# Reading a Binder's Interface on a PIN Domain Protein

Our target is a PIN domain-containing protein, from a family in which many members cut RNA. The sequence shown may be one domain of it.

Target sequence: MNIVLDTNVLVAGLLSPFGACGEIVRMVSSGELVLSFDARVLSEYNEVLRRQKFKFEEEKVAVLLEYIEYRGQTAASSPLINPLPDADDEPFLETAIASQTACLVTGNQNHFPAELCQGIKVFSPKKFLIFYKKQKRQKKYRMTKYSGR

The site combines helices and loops. One loop carries the target's S16, P17, F18 and G19; nearby helices offer greasy residues such as L14 and L15, and charged ones such as R26, K53 and K60.

The binder is a 64-residue minibinder: three helices and a short C-terminal tail.

Starting design: MKEELARELIELVEEKFDLLKEIFGEEEIFQEELDAFEEFKRNYDKYSEREIRFYLAYAKFLFR

Here is the predicted structure of the unmutated complex.
Amino acid sequence: MNIVLDTNVLVAGLLSPFGACGEIVRMVSSGELVLSFDARVLSEYNEVLRRQKFKFEEEKVAVLLEYIEYRGQTAASSPLINPLPDADDEPFLETAIASQTACLVTGNQNHFPAELCQGIKVFSPKKFLIFYKKQKRQKKYRMTKYSGR
Amino acid sequence: MKEELARELIELVEEKFDLLKEIFGEEEIFQEELDAFEEFKRNYDKYSEREIRFYLAYAKFLFR
Repeated sequence: MNIVLDTNVLVAGLLSPFGACGEIVRMVSSGELVLSFDARVLSEYNEVLRRQKFKFEEEKVAVLLEYIEYRGQTAASSPLINPLPDADDEPFLETAIASQTACLVTGNQNHFPAELCQGIKVFSPKKFLIFYKKQKRQKKYRMTKYSGR
Repeated sequence: MKEELARELIELVEEKFDLLKEIFGEEEIFQEELDAFEEFKRNYDKYSEREIRFYLAYAKFLFR
């Protein structure tokens, strides 16, 4: 499944393993979720994950970012029709729109008013996991008509 | 052994909650992350040693 992931969820999931952010990051790391991004989104990941306050080991950050880029999908984004309240959020939504199947997962769901999202599903981390698990149950039913799970 | 591993994991993750507060402030998502951690602290007895080792390895991955 393809998603666009807000940087705040990525960082939070790397800091703490127990919540929804951590579960989502592990799903990205395993290849269960595939990230969609453009150059701005990748550049933000690279800059934020290297901030000294987080104390992440630089070589391990580089490995993670290389994996995200290798497994992920580049989107050719276009400007939004109507701006978001915070311009810094726009690259994530623009990327989700340019992607054919992505939804957006963010810690700041209230920054993305539904009327401005052009039909993109925007979830908090917890709401995304609920949505994903329901979709996976339906998909598993269709796929388990033969043995081998 | 399980109790020692859980204590190490709790100590490691506890140090990160000031940073999580910086990211999310007092928004609902910060409280959700905190609640998940507090639930682990109260209930780690219900986890297997293997599960605790998995979380410990995850928590250590980026910080060594």

Every structure and every binding outcome described here was computed by a prediction model; none was measured in a laboratory.

At each step, edits were tried on the best design so far, which I'll call the baseline.

## Helices 1 and 2 around F18

The first step paired L9M, on helix 1, with A36Y, on helix 2. Both old residues lay against the target's F18.

L9M/A36Y -> predicted affinity loss, and the baseline stood. M9 still met F18, but Y36 moved its contact to the target's G19 and A20. The likely problem was bulk: tyrosine is far larger than alanine. The pair was not separated, though.

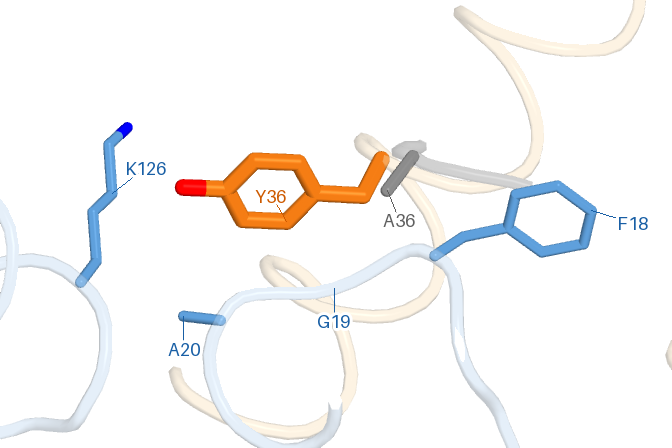
The A36Y edit, with the old side chain in gray, the new one in orange, and the target's F18, G19, A20 and K126 in blue. Each close-up shows one of several predicted models, with close polar atoms joined by dashes; some don't hold up in repeat predictions, and the text doesn't count them.

The second step joined L19S on helix 1 to F40V on helix 2. L19 had rested on the target's L15, K53 and F54, while F40 had covered F18.

L19S/F40V likely made the binder much looser than the baseline, which was kept. The model gave no trustworthy placement for either new residue, so there were no new contacts to read. Both edits removed greasy bulk, a plausible reason for the large predicted drop.

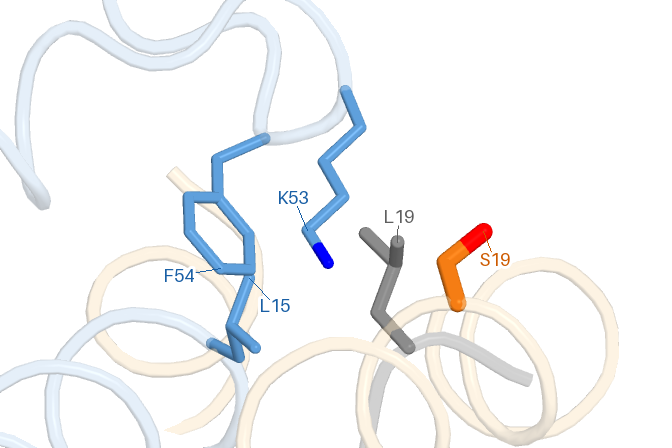
The L19S edit, laid onto the earlier design's pose, with the target's L15, K53 and F54.

Next came F40L alone. The question was whether another greasy side chain could replace the phenylalanine facing F18.

Following F40L, the binder was predicted to bind the target more weakly, so F40 stayed. L40 still touched F18, but the binder's L9 no longer did, and Y55 lost the target's P17. Leucine is greasy but not aromatic, and that may be what was missed against F18.

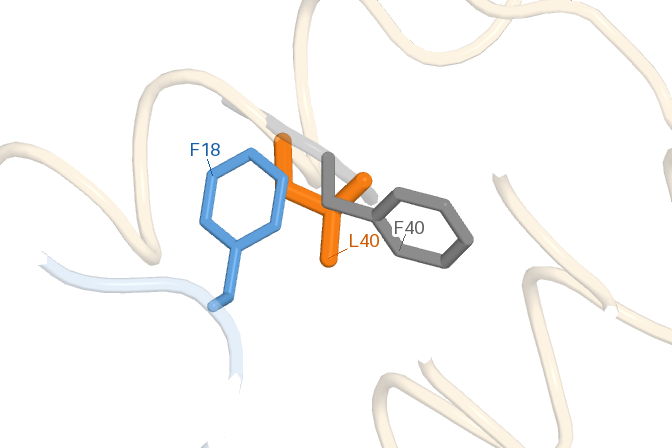
The F40L edit beside the target's F18.

The fourth step returned to helix 1 with K16V/L19Q. K16 had lain along the target's L15; L19 still spanned L15, K53 and F54.

Probably, K16V/L19Q left the binder binding the target less tightly, and neither edit was carried forward. V16 kept L15, but Q19 held only F54. A polar amide is a poor stand-in for leucine on a greasy surface, though the two edits were not tested apart.

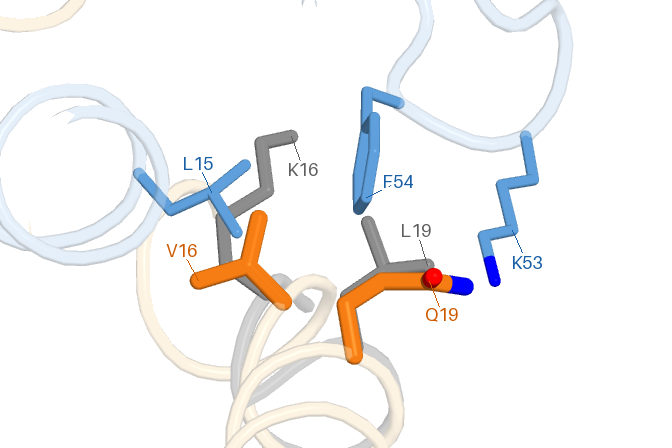
The K16V and L19Q edits, with the target's L15, K53 and F54.

## The tail by F56 and K60

Now to the tail, and L62P. L62 had touched the target's L14, F56 and K60, and shared a backbone-to-backbone hydrogen bond with E57.

L62P -> predicted affinity gain, and a large one. It became the new baseline. Oddly, P62 made fewer contacts: it kept F56 and the bond to E57 but dropped L14 and K60. The binder's Y58 also lost contacts with G13 and P17. So the contacts don't explain the gain; proline's stiffness may have helped hold the tail in shape.

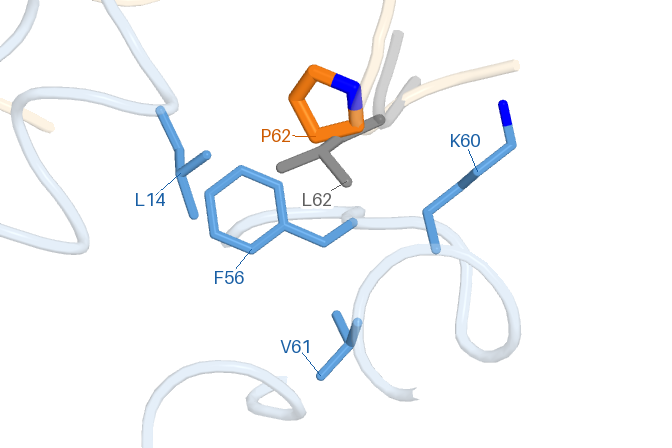
The L62P edit, with the target's L14, F56, K60 and V61.

Two residues further on, the edit was R64Q. The backbone of R64, not its side chain, had bonded to the target's K60.

R64Q likely made the binder neither tighter nor looser than the baseline, and R64 was retained. Q64 kept the same backbone bond. Since that bond doesn't depend on the side chain, the predicted parity makes sense.

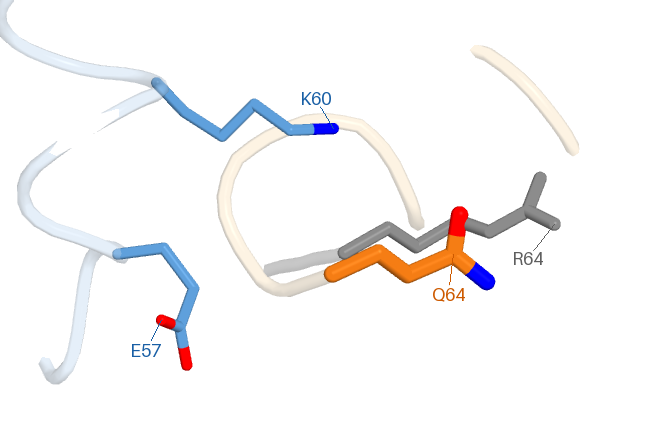
The R64Q edit, with the target's E57 and K60.

The next step combined A36H, on helix 2, with F63Q, in the tail. A36 sat against F18, and F63 against the target's K55 and F56.

Following A36H/F63Q, the binder was predicted to bind the target more weakly, and the baseline was unchanged. H36 reached both F18 and G19, but Q63 made only faint contact with K55, E57 and K60. The binder's E33 also lost its hydrogen bonds to the backbone of A20 and C21. Swapping an aromatic ring for a polar amide may have cost greasy contact, but this pair can't assign the blame.

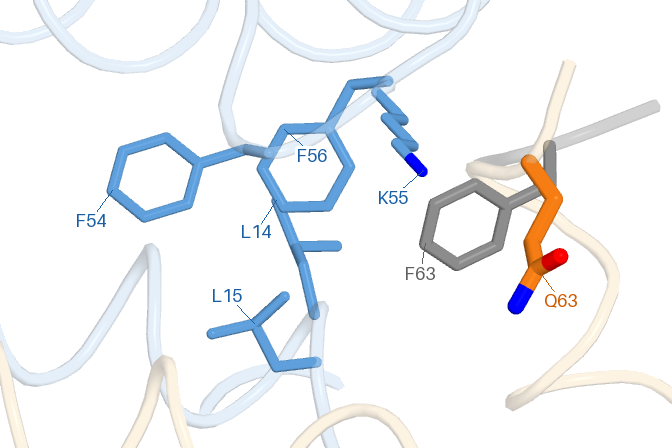
The F63Q edit, with the target's L14, L15, F54, K55 and F56.

## Along helices 1 and 2, from K53 to C21

A36 came up again, this time alone, as A36M. The small alanine still touched only F18.

Probably, A36M left the binder binding the target less tightly, so alanine remained. M36 gained G19, yet E33 lost its bond to the backbone of C21. Methionine's extra length may have disturbed that neighbor.

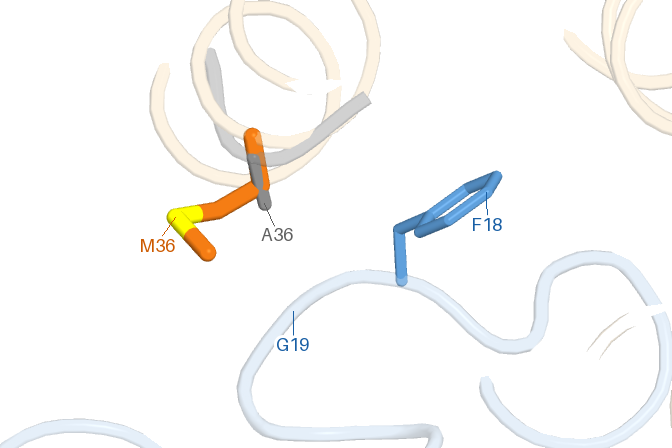
The A36M edit, with the target's F18 and G19.

On helix 1, the edit was I23E. I23 had nestled against the target's N8, V11 and F54, close to the positive charge of K53.

I23E -> predicted affinity loss; I23 was kept. E23 did form a salt bridge with K53, but the binder's E22 lost its own. One charge pair seems to have replaced another, while the greasy contact with V11 was given up.

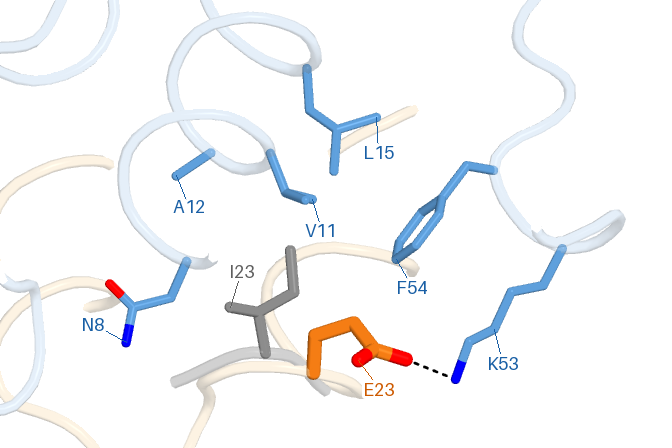
The I23E edit, with the target's N8, V11, A12, L15, K53 and F54.

Then came E33H on helix 2. The side chain of E33 had bonded to the backbone of A20 and C21, and also lay against C21.

E33H likely made the binder much looser than the baseline, which again stood. H33 bonded to the backbone of F18 instead. The binder's E32 picked up the A20 backbone, but I23 lost N8 and V11. Histidine lacks glutamate's full negative charge, which may be part of what this spot needed.

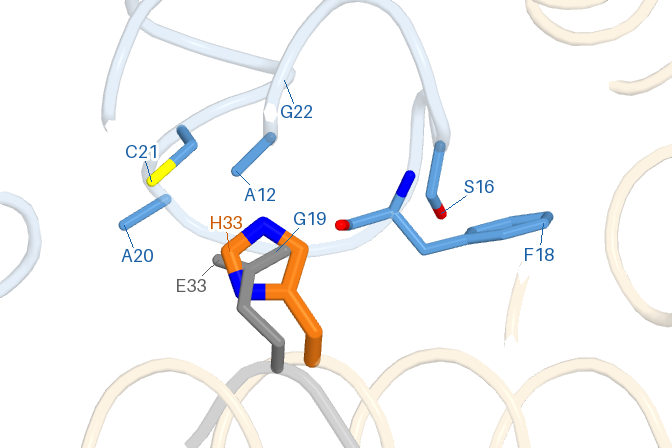
The E33H edit, with the target's A12, S16, F18, G19, A20, C21 and G22.

## Helix 1, helix 2 and the tail together

This step joined V13Q, on helix 1, to P62V, in the tail. V13 had covered the target's S16, P17 and F18. P62 touched F56 and kept its backbone bond with E57.

Following V13Q/P62V, the binder was predicted to bind the target far more weakly, and neither edit was adopted. Q13 gained a bond to the backbone of L15 but lost S16; V62 added K60. More contacts did not mean better predicted binding. A polar amide beside F18 is one suspect, but the pair left that open.

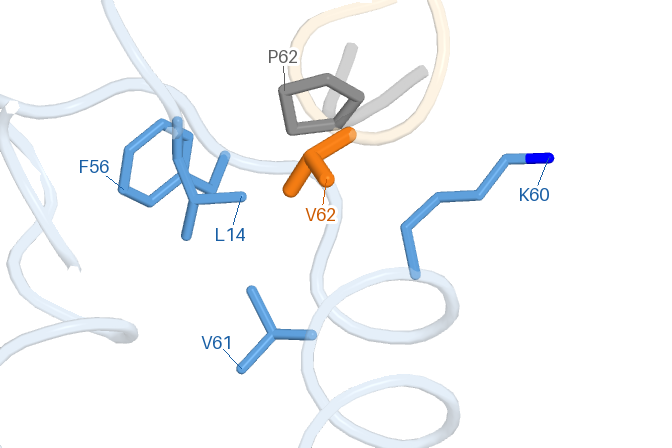
The P62V edit, with the target's L14, F56, K60 and V61.

The next pair was F37E, on helix 2, and R64K, at the end of the tail. F37 lay against F18, while R64 still held K60 through its backbone.

Probably, F37E/R64K left the binder binding the target less tightly, so both were set aside. E37 still touched F18, but the binder's Y55 no longer did, and E33 lost its bonds to the A20 and C21 backbone. K64 lost the backbone bond to K60. A charged side chain suits an aromatic neighbor poorly, a likely but unproven cause here.

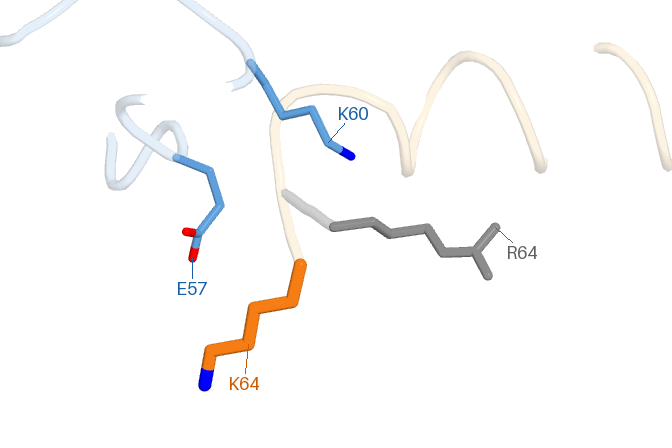
The R64K edit, with the target's E57 and K60.

## Helices 1 and 3, from L15 to R26

Here K16N, on helix 1, was paired with Y58H, on helix 3. K16 rested on L15, and Y58 touched only the target's R26.

K16N/Y58H -> predicted affinity gain. Both edits were carried forward into a new baseline. N16 bonded to the backbone of L15. H58 bonded to R26 and to the backbone of G13, and also met P17 and G22. Two smaller polar side chains seem to have fitted here while finding hydrogen-bond partners, though their shares of the gain are unknown.

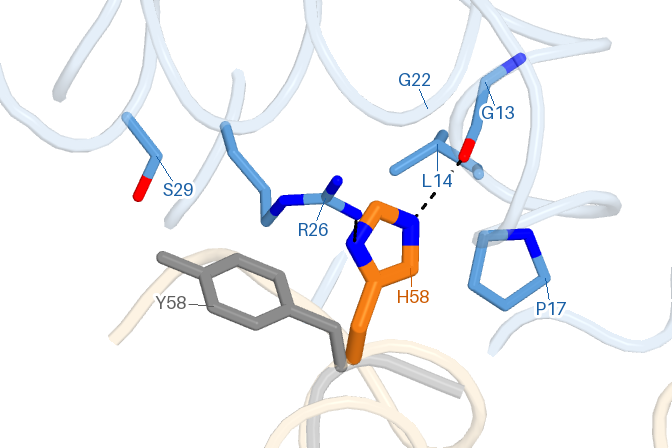
The Y58H edit, with the target's G13, L14, P17, G22, R26 and S29.

On this baseline, V13Q was tried by itself. V13 now touched P17 and F18.

V13Q likely made the binder much looser than the baseline, and valine stayed. Q13 kept both contacts and added a bond to the backbone of L15. The extra bond evidently did not pay; putting a polar group where a greasy one had sat against F18 is the likely cost.

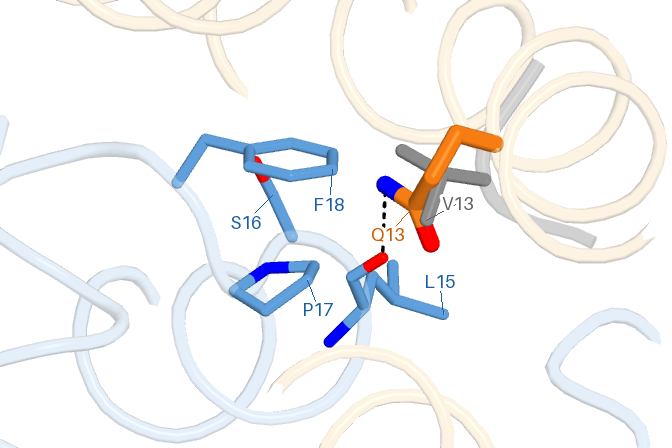
The V13Q edit, with the target's L15, S16, P17 and F18.

## Helix 1, helix 3 and the deeper tail

V13Q then returned with F63Q. In this baseline, F63 reached a greasy group on the target: L14, V25, V28, L64 and Y67, with S29 beside them.

Following V13Q/F63Q, the binder was predicted to bind the target far more weakly, and the baseline held. Q13 kept F18 but lost P17. Q63 left the greasy group for weak contact with K55, E57 and K60. Losing an aromatic ring there may have hurt, but V13Q alone had already brought a large predicted loss.

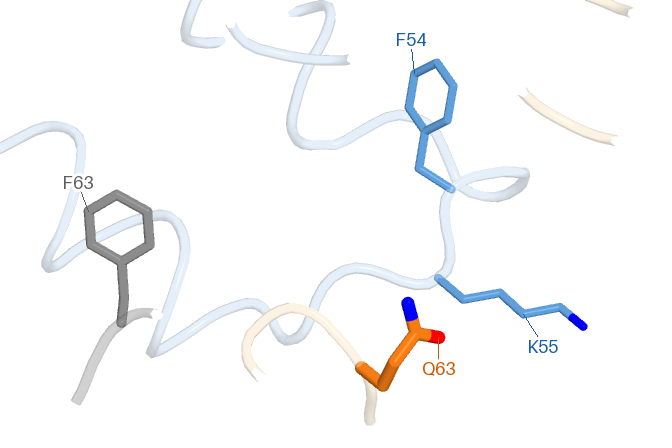
The F63Q edit, with the old binder laid onto the new pose and the target's F54 and K55.

Next came E33S, on helix 2, with Y55F, on helix 3. E33 bonded to S16 and to the backbone of A20 and C21; Y55 lay against P17 and F18.

Probably, E33S/Y55F left the binder binding the target less tightly, and both old residues were kept. F55 preserved its contacts, while S33 only grazed F18. Serine is shorter and uncharged, so the lost E33 bonds are a reasonable explanation, though not an isolated one.

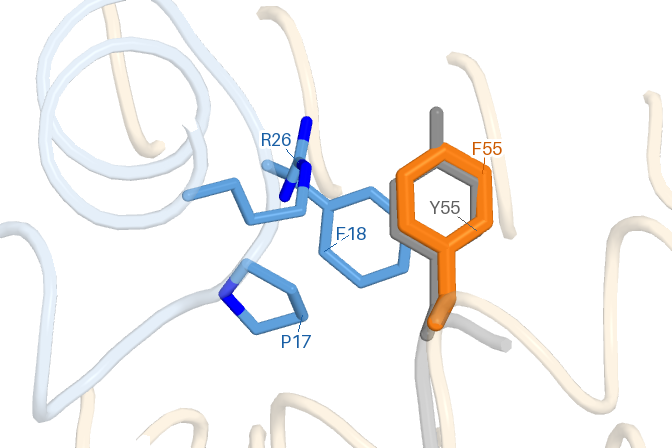
The Y55F edit, with the target's P17, F18 and R26.

The tail step was P62V/F63Q. P62 touched L14 and V25, with a backbone bond to S29; F63 still filled the greasy group around Y67.

P62V/F63Q -> predicted affinity loss, with no change to the baseline. V62 shifted to K55 and F56, and Q63 kept only a backbone-to-backbone bond with K55. The tail gave up much of its greasy contact, the likely cost, but the two edits shared it.

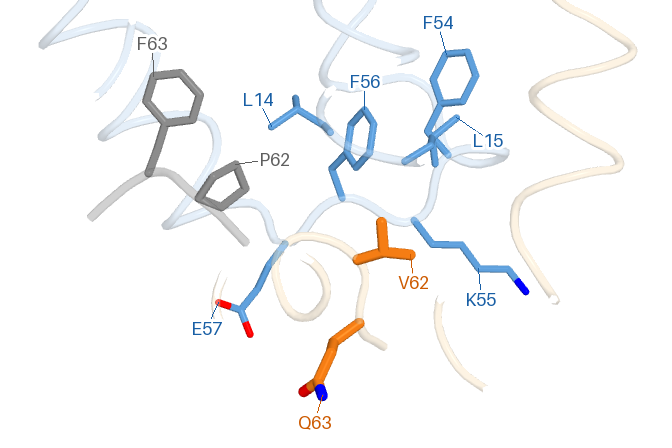
The P62V and F63Q edits, with the old binder laid onto the new pose and the target's L14, L15, F54, K55, F56 and E57.

Finally, A36H was tried without a partner. A36 was still up against F18.

A36H likely made the binder neither tighter nor looser than the baseline, so A36 stayed. H36 added G19, but the binder's I29 lost C21 and G107. Those changes may have offset each other.

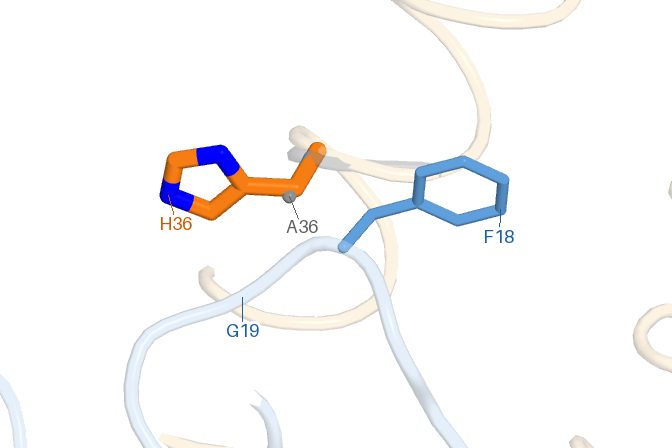
The A36H edit, with the target's F18 and G19.

## The whole complex

The best design overall was therefore the start plus L62P, K16N and Y58H. It was predicted to bind far more tightly than the starting design.

Final design: MKEELARELIELVEENFDLLKEIFGEEEIFQEELDAFEEFKRNYDKYSEREIRFYLAHAKFPFR

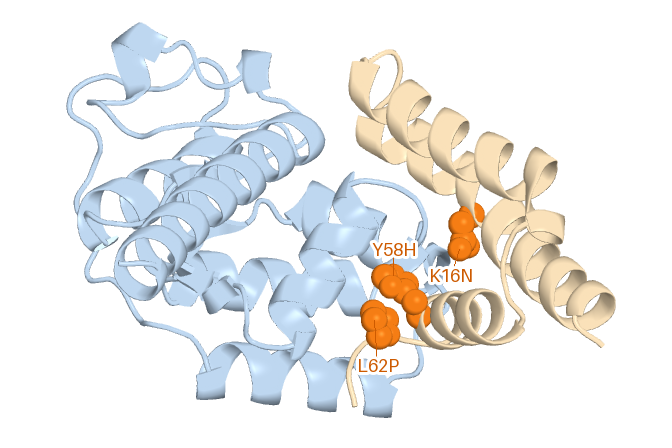
The whole final complex, with the target in pale blue, the binder in pale orange, and the side chains that differ from the start as orange spheres.

## What this target wants from a binder

Around the target's F18, the predictions favor greasy side chains: valine at binder position 13 and phenylalanine at 40. Glutamine at 13 did badly even with an added hydrogen bond. F37 probably belongs with them, though it was only tested alongside another edit. At 36, small alanine is enough: methionine was worse, and histidine alone gained nothing.

Near K53, they favor isoleucine at 23, leaving the salt bridge to E22. Leucine at 19 looks valuable against L15 and F54, but its replacements always came in pairs.

At 33, they favor glutamate, which can bond to the backbone of A20 and C21. Histidine was much worse; serine was tested only with another edit.

N16 and H58 are favored as a pair, by L15 and R26. In the tail, proline at 62 has the clearest support, although its contacts don't say why. Phenylalanine at 63 suits the greasy group around L14 and Y67, but F63Q never appeared alone. Position 64 tolerated glutamine.

What to avoid, on these predictions, is trading greasy contact for a polar or charged group merely to gain one new bond.